# Tuning a minibinder against a Pseudomonas CopG family regulator

The target was a CopG family transcriptional regulator from Pseudomonas.

Target sequence: MAKEGSIPKKTETLTLRLDPKTKYAIELLARSQKRTLAGAIEWAVERSLSSQMVDTVHGEQPLKTVVDETWYPDDLVGVATLGAHAPHLLNHHESCLWAVIKNTPVLYTELRDAQGKLIYMHQWAQGIIIARDLILEAGIVLSATGELEPIPAKKILELAGEDESFLTKILEEARQAVVPHGTK

Starting minibinder, 68 residues: MTTVKIDEEELAKLSPKDRKKVLKIAEIAKELAEAAEKRGIIVEIYIYFEPDGDGSISIDVFYSPIPD

Modelled complex:
Amino acid sequence: MAKEGSIPKKTETLTLRLDPKTKYAIELLARSQKRTLAGAIEWAVERSLSSQMVDTVHGEQPLKTVVDETWYPDDLVGVATLGAHAPHLLNHHESCLWAVIKNTPVLYTELRDAQGKLIYMHQWAQGIIIARDLILEAGIVLSATGELEPIPAKKILELAGEDESFLTKILEEARQAVVPHGTK
Amino acid sequence: MTTVKIDEEELAKLSPKDRKKVLKIAEIAKELAEAAEKRGIIVEIYIYFEPDGDGSISIDVFYSPIPD
């Protein structure tokens, strides 16, 4: 138990089954660096992030860039952001959740030109958080049946205390983004 | 061609208040579609009206980004 009264802000428990030699290697790594086991693992992961290249919608990038740009405290917001950035890094469950979010325009909308350049993007993080149960339910149905049941925008808007003007705003923002700059 | 689809038969079943809301959304959607077409962006927007005994309305907007 720590003696100084300082406690890490937020941590999560991970339980792993490792090859015994690998477990031994991590223990020696921690000892040699004067770190805890967790500290040694975190260091090794961080070191690897810059060297591991992955494909994204923006081309090949270090995994560090992907982690830094897609990490969110809320896991569904993270799924949506990772899905928009590098959908192939989603597991199957997450891919179903992303498909639900991507096809719910009040939560996520994007427009791209013929060259694939992003013209407009809307992601409503608070709406995703509020609509969690609706998203999870639709994701289960999609996974089980292969059919995407659209979430009616009204259900999400009511949960968030918004009305139809929220949709009007999204459409107007998209329209303004499509109009070339300097033509107003 | 980019279009906004409205079920006119269902639109006629809405209250005047709800009809006004839907027509306003449709107007903005048509303006978006026209601007998008000028830039070669295809947008398919479906506005559905579900008359129900509760007086509620559901509006679905679908964007169809093009590039393959």
């Amino acid at each position: 138990m720590a003696k100084e009264g300082s406690i890490p802000k937020k941590t999560e428990t991970l339980t792993l089954r490792l090859d015994p030699k690998t477990k031994y290697a991590i223990e020696l790594l921690a000892r040699s660096q004067k770190r805890t086991l967790a500290g040694a693992i975190e260091w090794a992961v961080e070191r690897s992030l810059s060297s591991q290249m992955v494909d994204t919608v923006h081309g090949e990038q270090p995994l560090k860039t992907v982690v830094d740009e897609t990490w969110y405290p809320d896991d569904l917001v993270g799924v949506a952001t990772l899905g928009a950035h590098a959908p192939h890094l989603l597991n199957h469950h997450e891919s179903c959740l992303w498909a639900v979010i991507k096809n719910t325009p009040v939560l996520y909308t994007e427009l791209r030109d013929a060259q694939g350049k992003l013209i407009y993007m809307h992601q409503w993080a608070q709406g995703i958080i509020i609509a969690r149960d609706l998203i999870l339910e639709a994701g289960i149905v999609l996974s089980a049946t292969g059919e995407l049941e659209p979430i009616p925008a009204k259900k999400i808007l009511e949960l968030a205390g918004e009305d139809e003007s929220f949709l009007t705003k999204i459409l107007e923002e998209a329209r303004q983004a499509v109009v070339p700059h300097g033509t107003k | 061609m980019t279009t906004v689809k409205i079920d006119e038969e269902e639109l006629a079943k809405l209250s005047p208040k709800d009809r006004k809301k839907v027509l306003k959304i449709a107007e903005i959607a048509k303006e978006l579609a026209e601007a998008a077409e000028k830039r070669g962006i295809i947008v398919e927007i479906y506005i559905y009206f579900e008359p129900d005994g509760d007086g509620s309305i559901s509006i679905d907007v679908f964007y169809s980004p093009i590039p393959d």

All structures and binding outcomes here were computed predictions, and none was measured.

## The end of strand 2

The first round changed P to Q at position 65, where the binder's proline had no steady contact with the target. The mutation was predicted to favor binding. Q65 settled against the target's E110, so the longer, polar side chain probably reached a surface that proline could not. This variant became the running best.

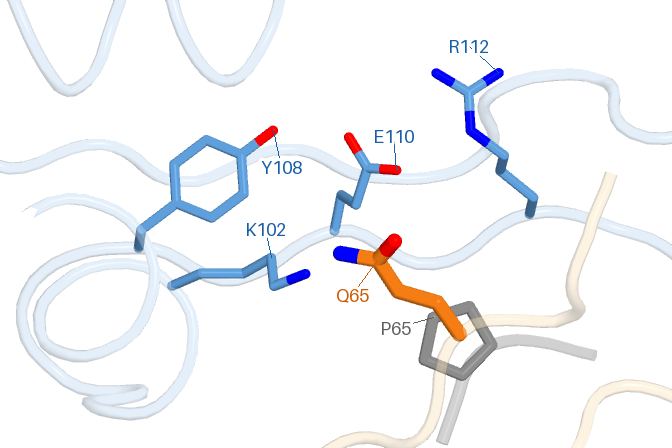
P to Q at binder position 65, with the old side chain gray, the new one orange, and target K102, Y108, E110 and R112 blue. In every panel, a dashed line is a polar contact in that particular model; the text goes by what most predictions agree on, which may be fewer bonds.

## Helix 2 and the loop after it

Round two combined I to M at position 28 with I to Q at position 41. In helix 2, I28 had rested on target T168 and L171, while I41, in the following loop, had lain against target D113, I119 and V178. Predicted affinity turned out far lower, and the binder could no longer be placed reliably. A polar amide may have suited the partly greasy patch around position 41 poorly, but either mutation could have been responsible. Both were dropped.

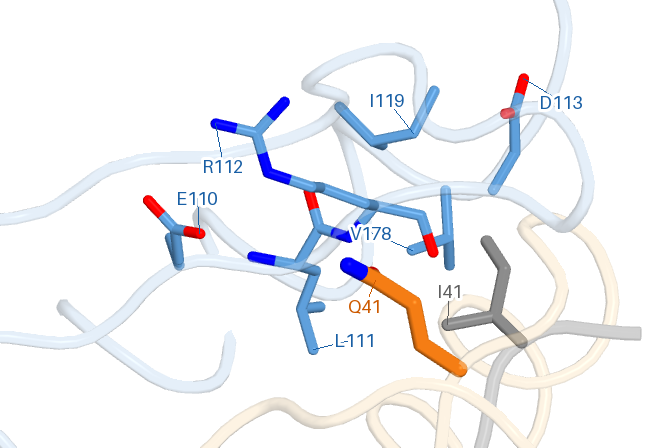
I to Q at position 41, overlaid on the earlier pose near target D113, I119 and V178.

Next came L to F at position 32 and I to K at position 41. L32 had sat against target A174, R175 and V178, sharing that valine with the binder's I41. With this pair, modelled binding came out far weaker than for the running best, with no dependable pose. The ring may have crowded the target helix, or the lysine may have brought charge too near nonpolar side chains. Neither was kept.

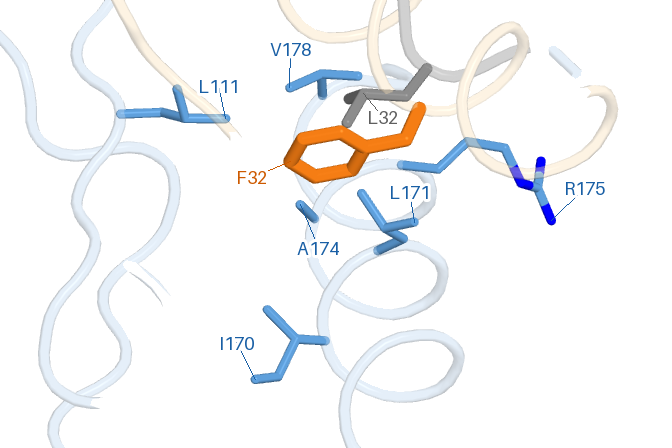
L to F at position 32, overlaid on the earlier pose near target L171, A174, R175 and V178.

Round four changed R to Y at position 39 in helix 2. The arginine had hydrogen-bonded to the backbone of target V178 and touched P180. The predicted outcome was no real change in binding. Tyrosine lay along target V178, V179 and P180, while the binder's L32 lost touch with V178. Ring packing plausibly made up for the missing hydrogen bond, and R39 stayed.

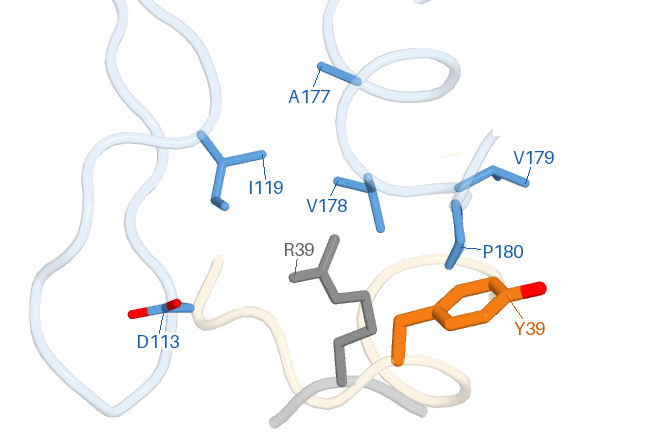
R to Y at position 39, with target V178, V179 and P180.

Round five tried L to D at position 32 alone, replacing the leucine that met target A174, R175 and V178. Binding was predicted to be greatly weakened, and no trustworthy complex emerged. Even with the target's arginine nearby, a short carboxylate probably could not replace leucine's packing or repay the cost of shedding water. L32 was retained.

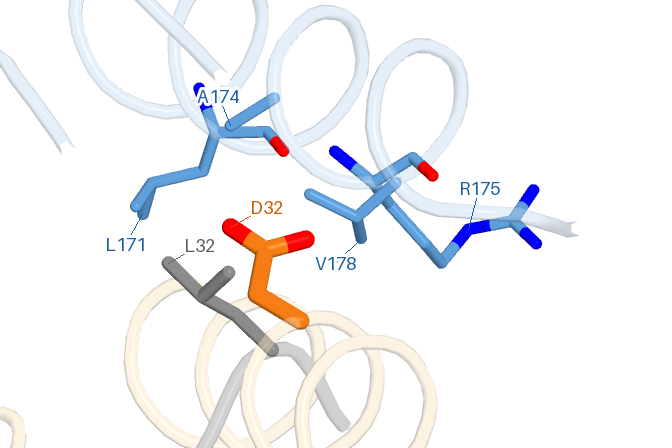
L to D at position 32, with target L171, A174, R175 and V178.

Round six paired I to K at position 28 with A to L at position 35. I28 had contacted target T168 and L171, and A35, further along the helix, had only grazed target V178 and V179. Together they had essentially no predicted effect and were set aside.

K28 kept both contacts and added a salt bridge to target E172, while L35 reached target R175 and V178. The binder's I41 and I45 picked up target L111 and T109, respectively, and its E50 paired with target K155, although L32 slipped off target V178. The added contacts did not explain the flat result.

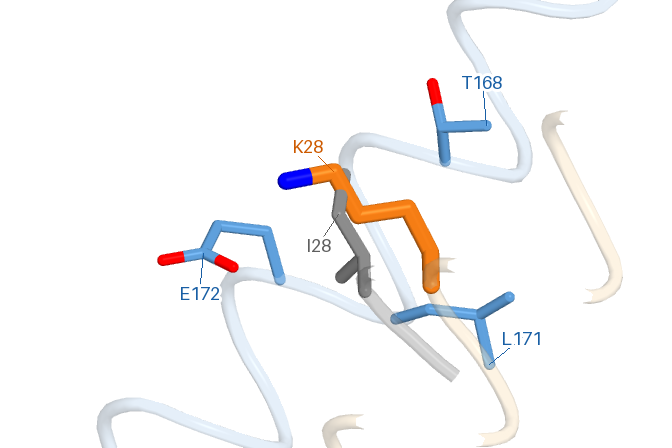
I to K at position 28, with target T168, L171 and E172.

## Strand 1 and the neighboring loop and helix

Round seven made A to E at position 36 in helix 2 and E to R at position 50 in strand 1. A36 had brushed target V178, and E50 had leaned on target P152. Computed affinity was far lower, leaving no reliable pose to inspect. An acid beside the target's valine, or an arginine near its K154, could each have been costly. The running best stood.

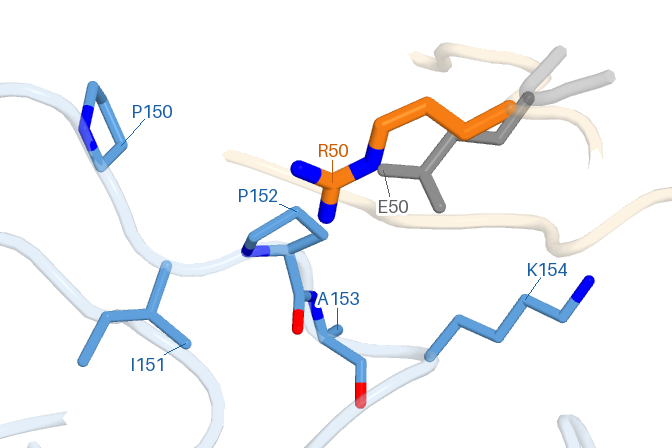
E to R at position 50, overlaid on the earlier pose near target P152, A153 and K154.

In round eight, I to A at position 41 shortened the loop residue that had touched target D113, I119 and V178. Predicted binding came out weaker than for the running best. Alanine only skimmed those residues and target R112. The binder's R39 gained contact with target I119, and L32 lost target V178. The loop apparently needed isoleucine's nonpolar bulk, and I41 remained.

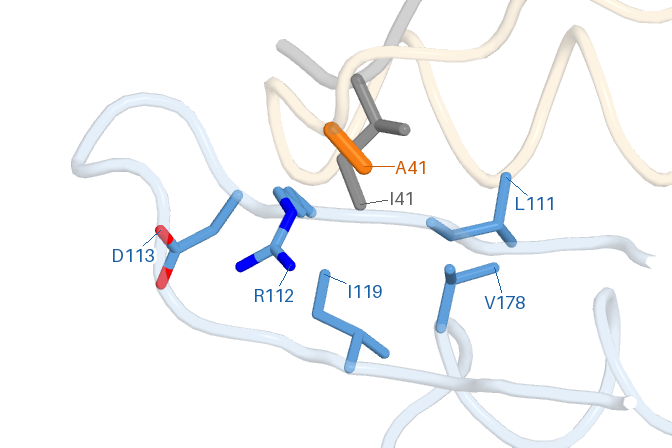
I to A at position 41, with target R112, D113, I119 and V178.

Round nine joined A to F at position 36 with I to M at position 42 in strand 1. The old residues had made only glancing contact with target V178 and L111, respectively. The outcome was a large predicted loss of binding, without a convincing placement of the binder. Position 36 may have had little room, but both its larger replacements came with a second mutation, so this remained a guess. The pair was discarded.

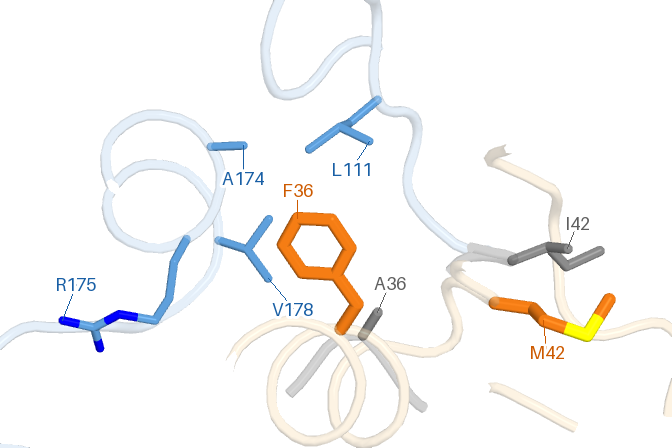
A to F at position 36 and I to M at position 42, with target L111, A174, R175 and V178.

Round ten made two mutations in helix 2, K to E at position 17 and I to A at position 28. K17 had no steady partner, whereas I28 had met target T168 and L171. Predicted binding improved, and both mutations entered the running best.

E17 still made no lasting contact, and A28 still reached both target residues. Salt bridges appeared from binder D18 to target K154 and from binder K24 to target E164, while L32 lost target V178. A smaller residue may have let the helix settle differently, or the charge reversal may have helped at a distance. Neither was tested alone.

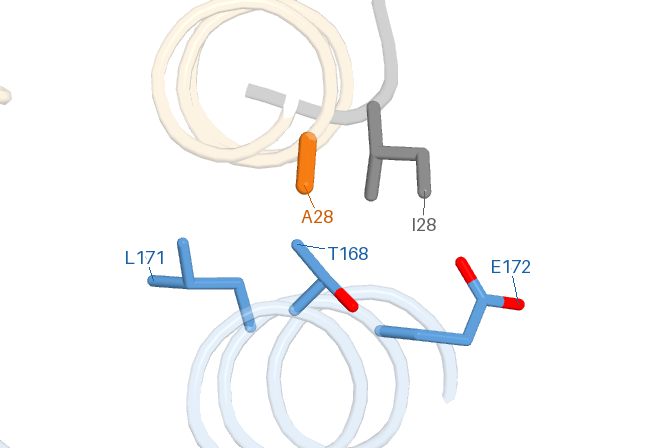
I to A at position 28, with target T168, L171 and E172.

Round eleven changed V to L at position 43, a strand 1 residue resting on target L111. The prediction was strongly favorable, and L43 was carried forward.

Leucine touched the same target residue, but the pose shifted. The binder's A29, R39 and D52 gained packing against target L171, I119 and K154, respectively. The two salt bridges from the previous round disappeared, as did the contact between A28 and target T168. One extra carbon seemed to have reseated the binder, with benefits spread across the interface.

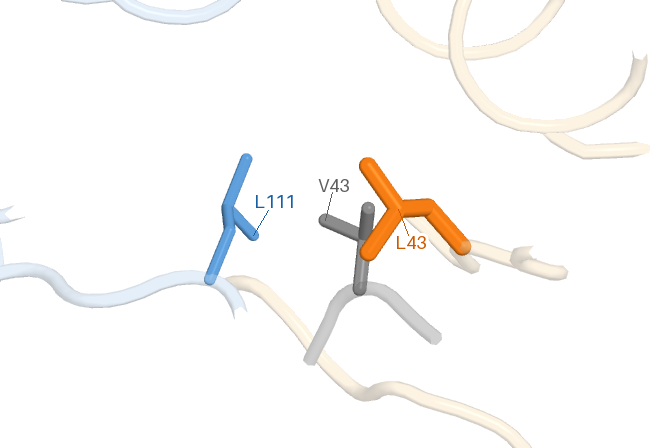
V to L at position 43, with target L111.

## The binder's sheet and its flanks

Round twelve combined I to A at position 41 with I to L at position 57 in strand 2. In the shifted pose, I41 had lain against target D113, and I57 had just reached target K154. Predicted affinity turned out far lower, and neither mutation was kept. A41 merely grazed target R112 and D113, and L57 had no steady contact. Round eight made the alanine a likely contributor, though the leucine or the new pose could have added to the cost.

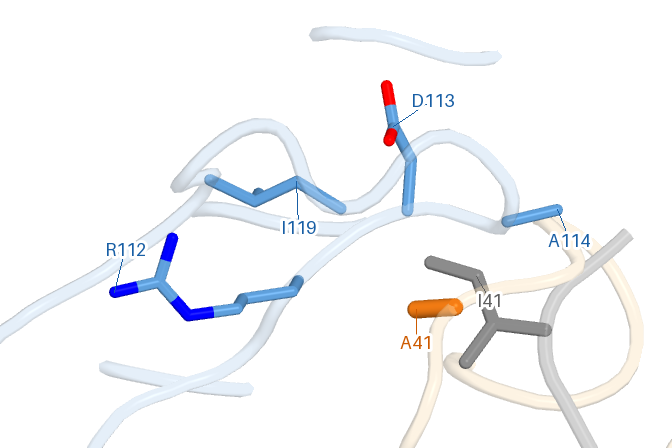
I to A at position 41, with target R112, D113, A114 and I119.

Round thirteen tried S to A at position 58, where strand 2 met target K154. Modelled binding came out about equal to the running best. Alanine preserved the contact, suggesting that the hydroxyl contributed little. S58 stayed.

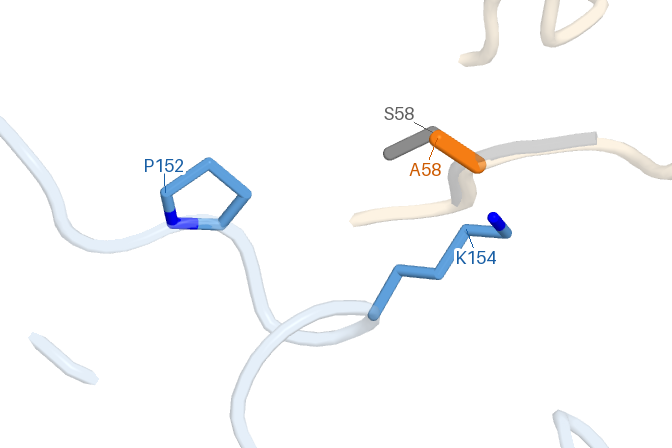
S to A at position 58, with target P152 and K154.

Then came D to E at position 52 in strand 1. The aspartate had both nestled against target K154 and formed a salt bridge with it. The computed outcome was no appreciable change in binding. Glutamate kept the packing but lost the bridge, so that ion pair was probably not decisive. D52 was retained.

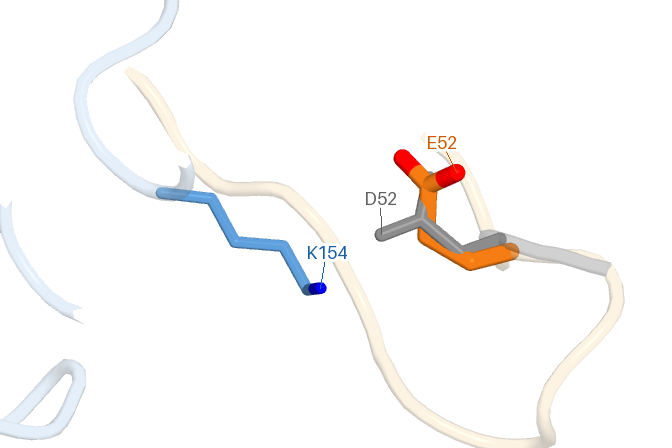
D to E at position 52, with target K154.

Round fifteen paired E to D at position 31 in helix 2 with P to K at position 51 in strand 1. E31 had lightly touched target R175, and P51 had no steady partner. Predicted binding was essentially unchanged. The new residues were just as peripheral, which probably explained the indifference. A close approach of like charges between binder D54 and target E158 disappeared without evident benefit, and the pair was not adopted.

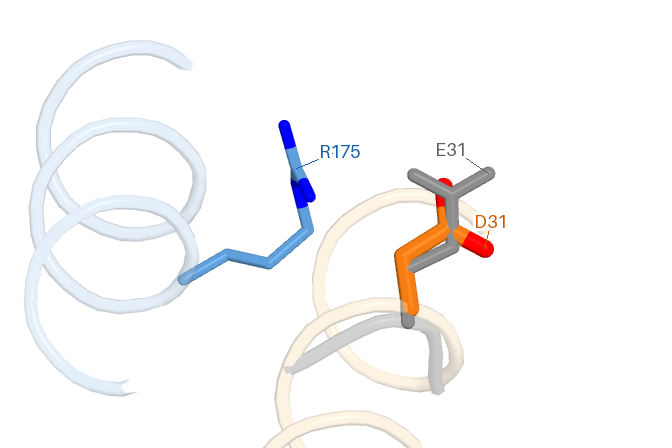
E to D at position 31, with target R175.

Round sixteen made Y to D at position 46 in strand 1 and Y to I at position 63 in strand 2. Y46 had no lasting target contact, while Y63 had covered target P105, T109 and L171. The pair had no clear predicted effect, so the running best stood.

D46 remained unengaged, and I63 only brushed target T109, L111 and L171. The binder's V61 took up contact with target L171 as A29 lost it, and L43 came off target L111. V61 may have compensated, but the contacts did not fully explain why so much lost packing was tolerated.

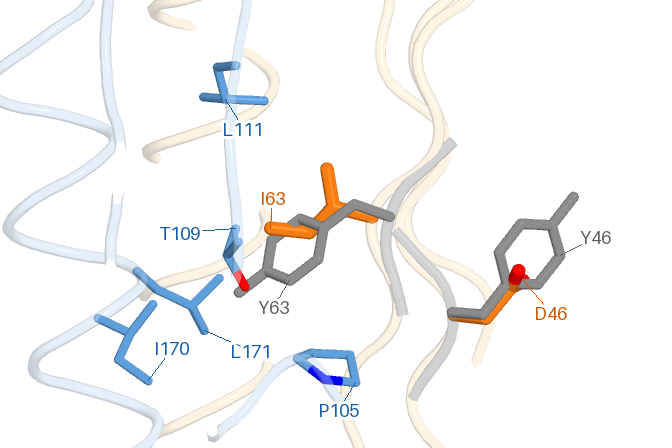
Y to I at position 63 and Y to D at position 46, with target P105, T109, L111 and L171.

## The whole interface

The overall best design carried K to E at position 17, I to A at position 28, V to L at position 43 and P to Q at position 65. It was predicted to bind far better than the starting design, with a confidently modelled interface.

Final sequence: MTTVKIDEEELAKLSPEDRKKVLKIAEAAKELAEAAEKRGIILEIYIYFEPDGDGSISIDVFYSQIPD

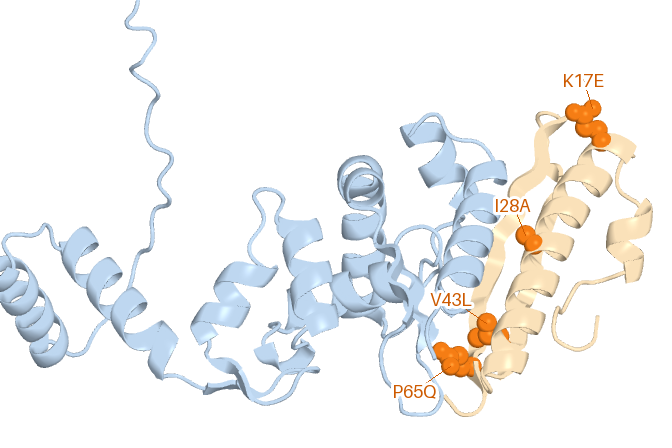
The final complex, with the target pale blue, the binder pale orange and the side chains that differ from the start as orange spheres.

The predictions favored a largely nonpolar helix face against the target's E164 to V178 stretch. Binder I25 met target E164 and L167, A28 and A29 met target L171, and L32 met target A174 and R175. Alanine sufficed at position 28, whereas position 32 did best with leucine. Nearby, the predictions favored isoleucine at 41 and, most clearly, leucine over valine at 43, facing target L111.

Polar groups bordered this core. Binder Q65, favored over proline, hydrogen-bonded to the backbone of target R112, and R39 did likewise with target A177 and V178, though tyrosine had served about equally in an earlier pose. Binder D52, S56 and S58 gathered around target K154, with conservative mutations tolerated at 52 and 58. Binder D60, never varied, bonded to the backbone of target A153. F62 and Y63 covered target P105, although the ring at 63 appeared replaceable.

The predictions argued directly against an aspartate at 32 and against trimming 41 to alanine. Less certainly, because they appeared only in pairs, they disfavored an aromatic ring at 32, polar or charged residues at 41, and larger side chains at 36. Overall, they favored well-fitted aliphatic side chains at 32, 41 and 43, while extra contacts or salt bridges alone did not guarantee stronger predicted binding.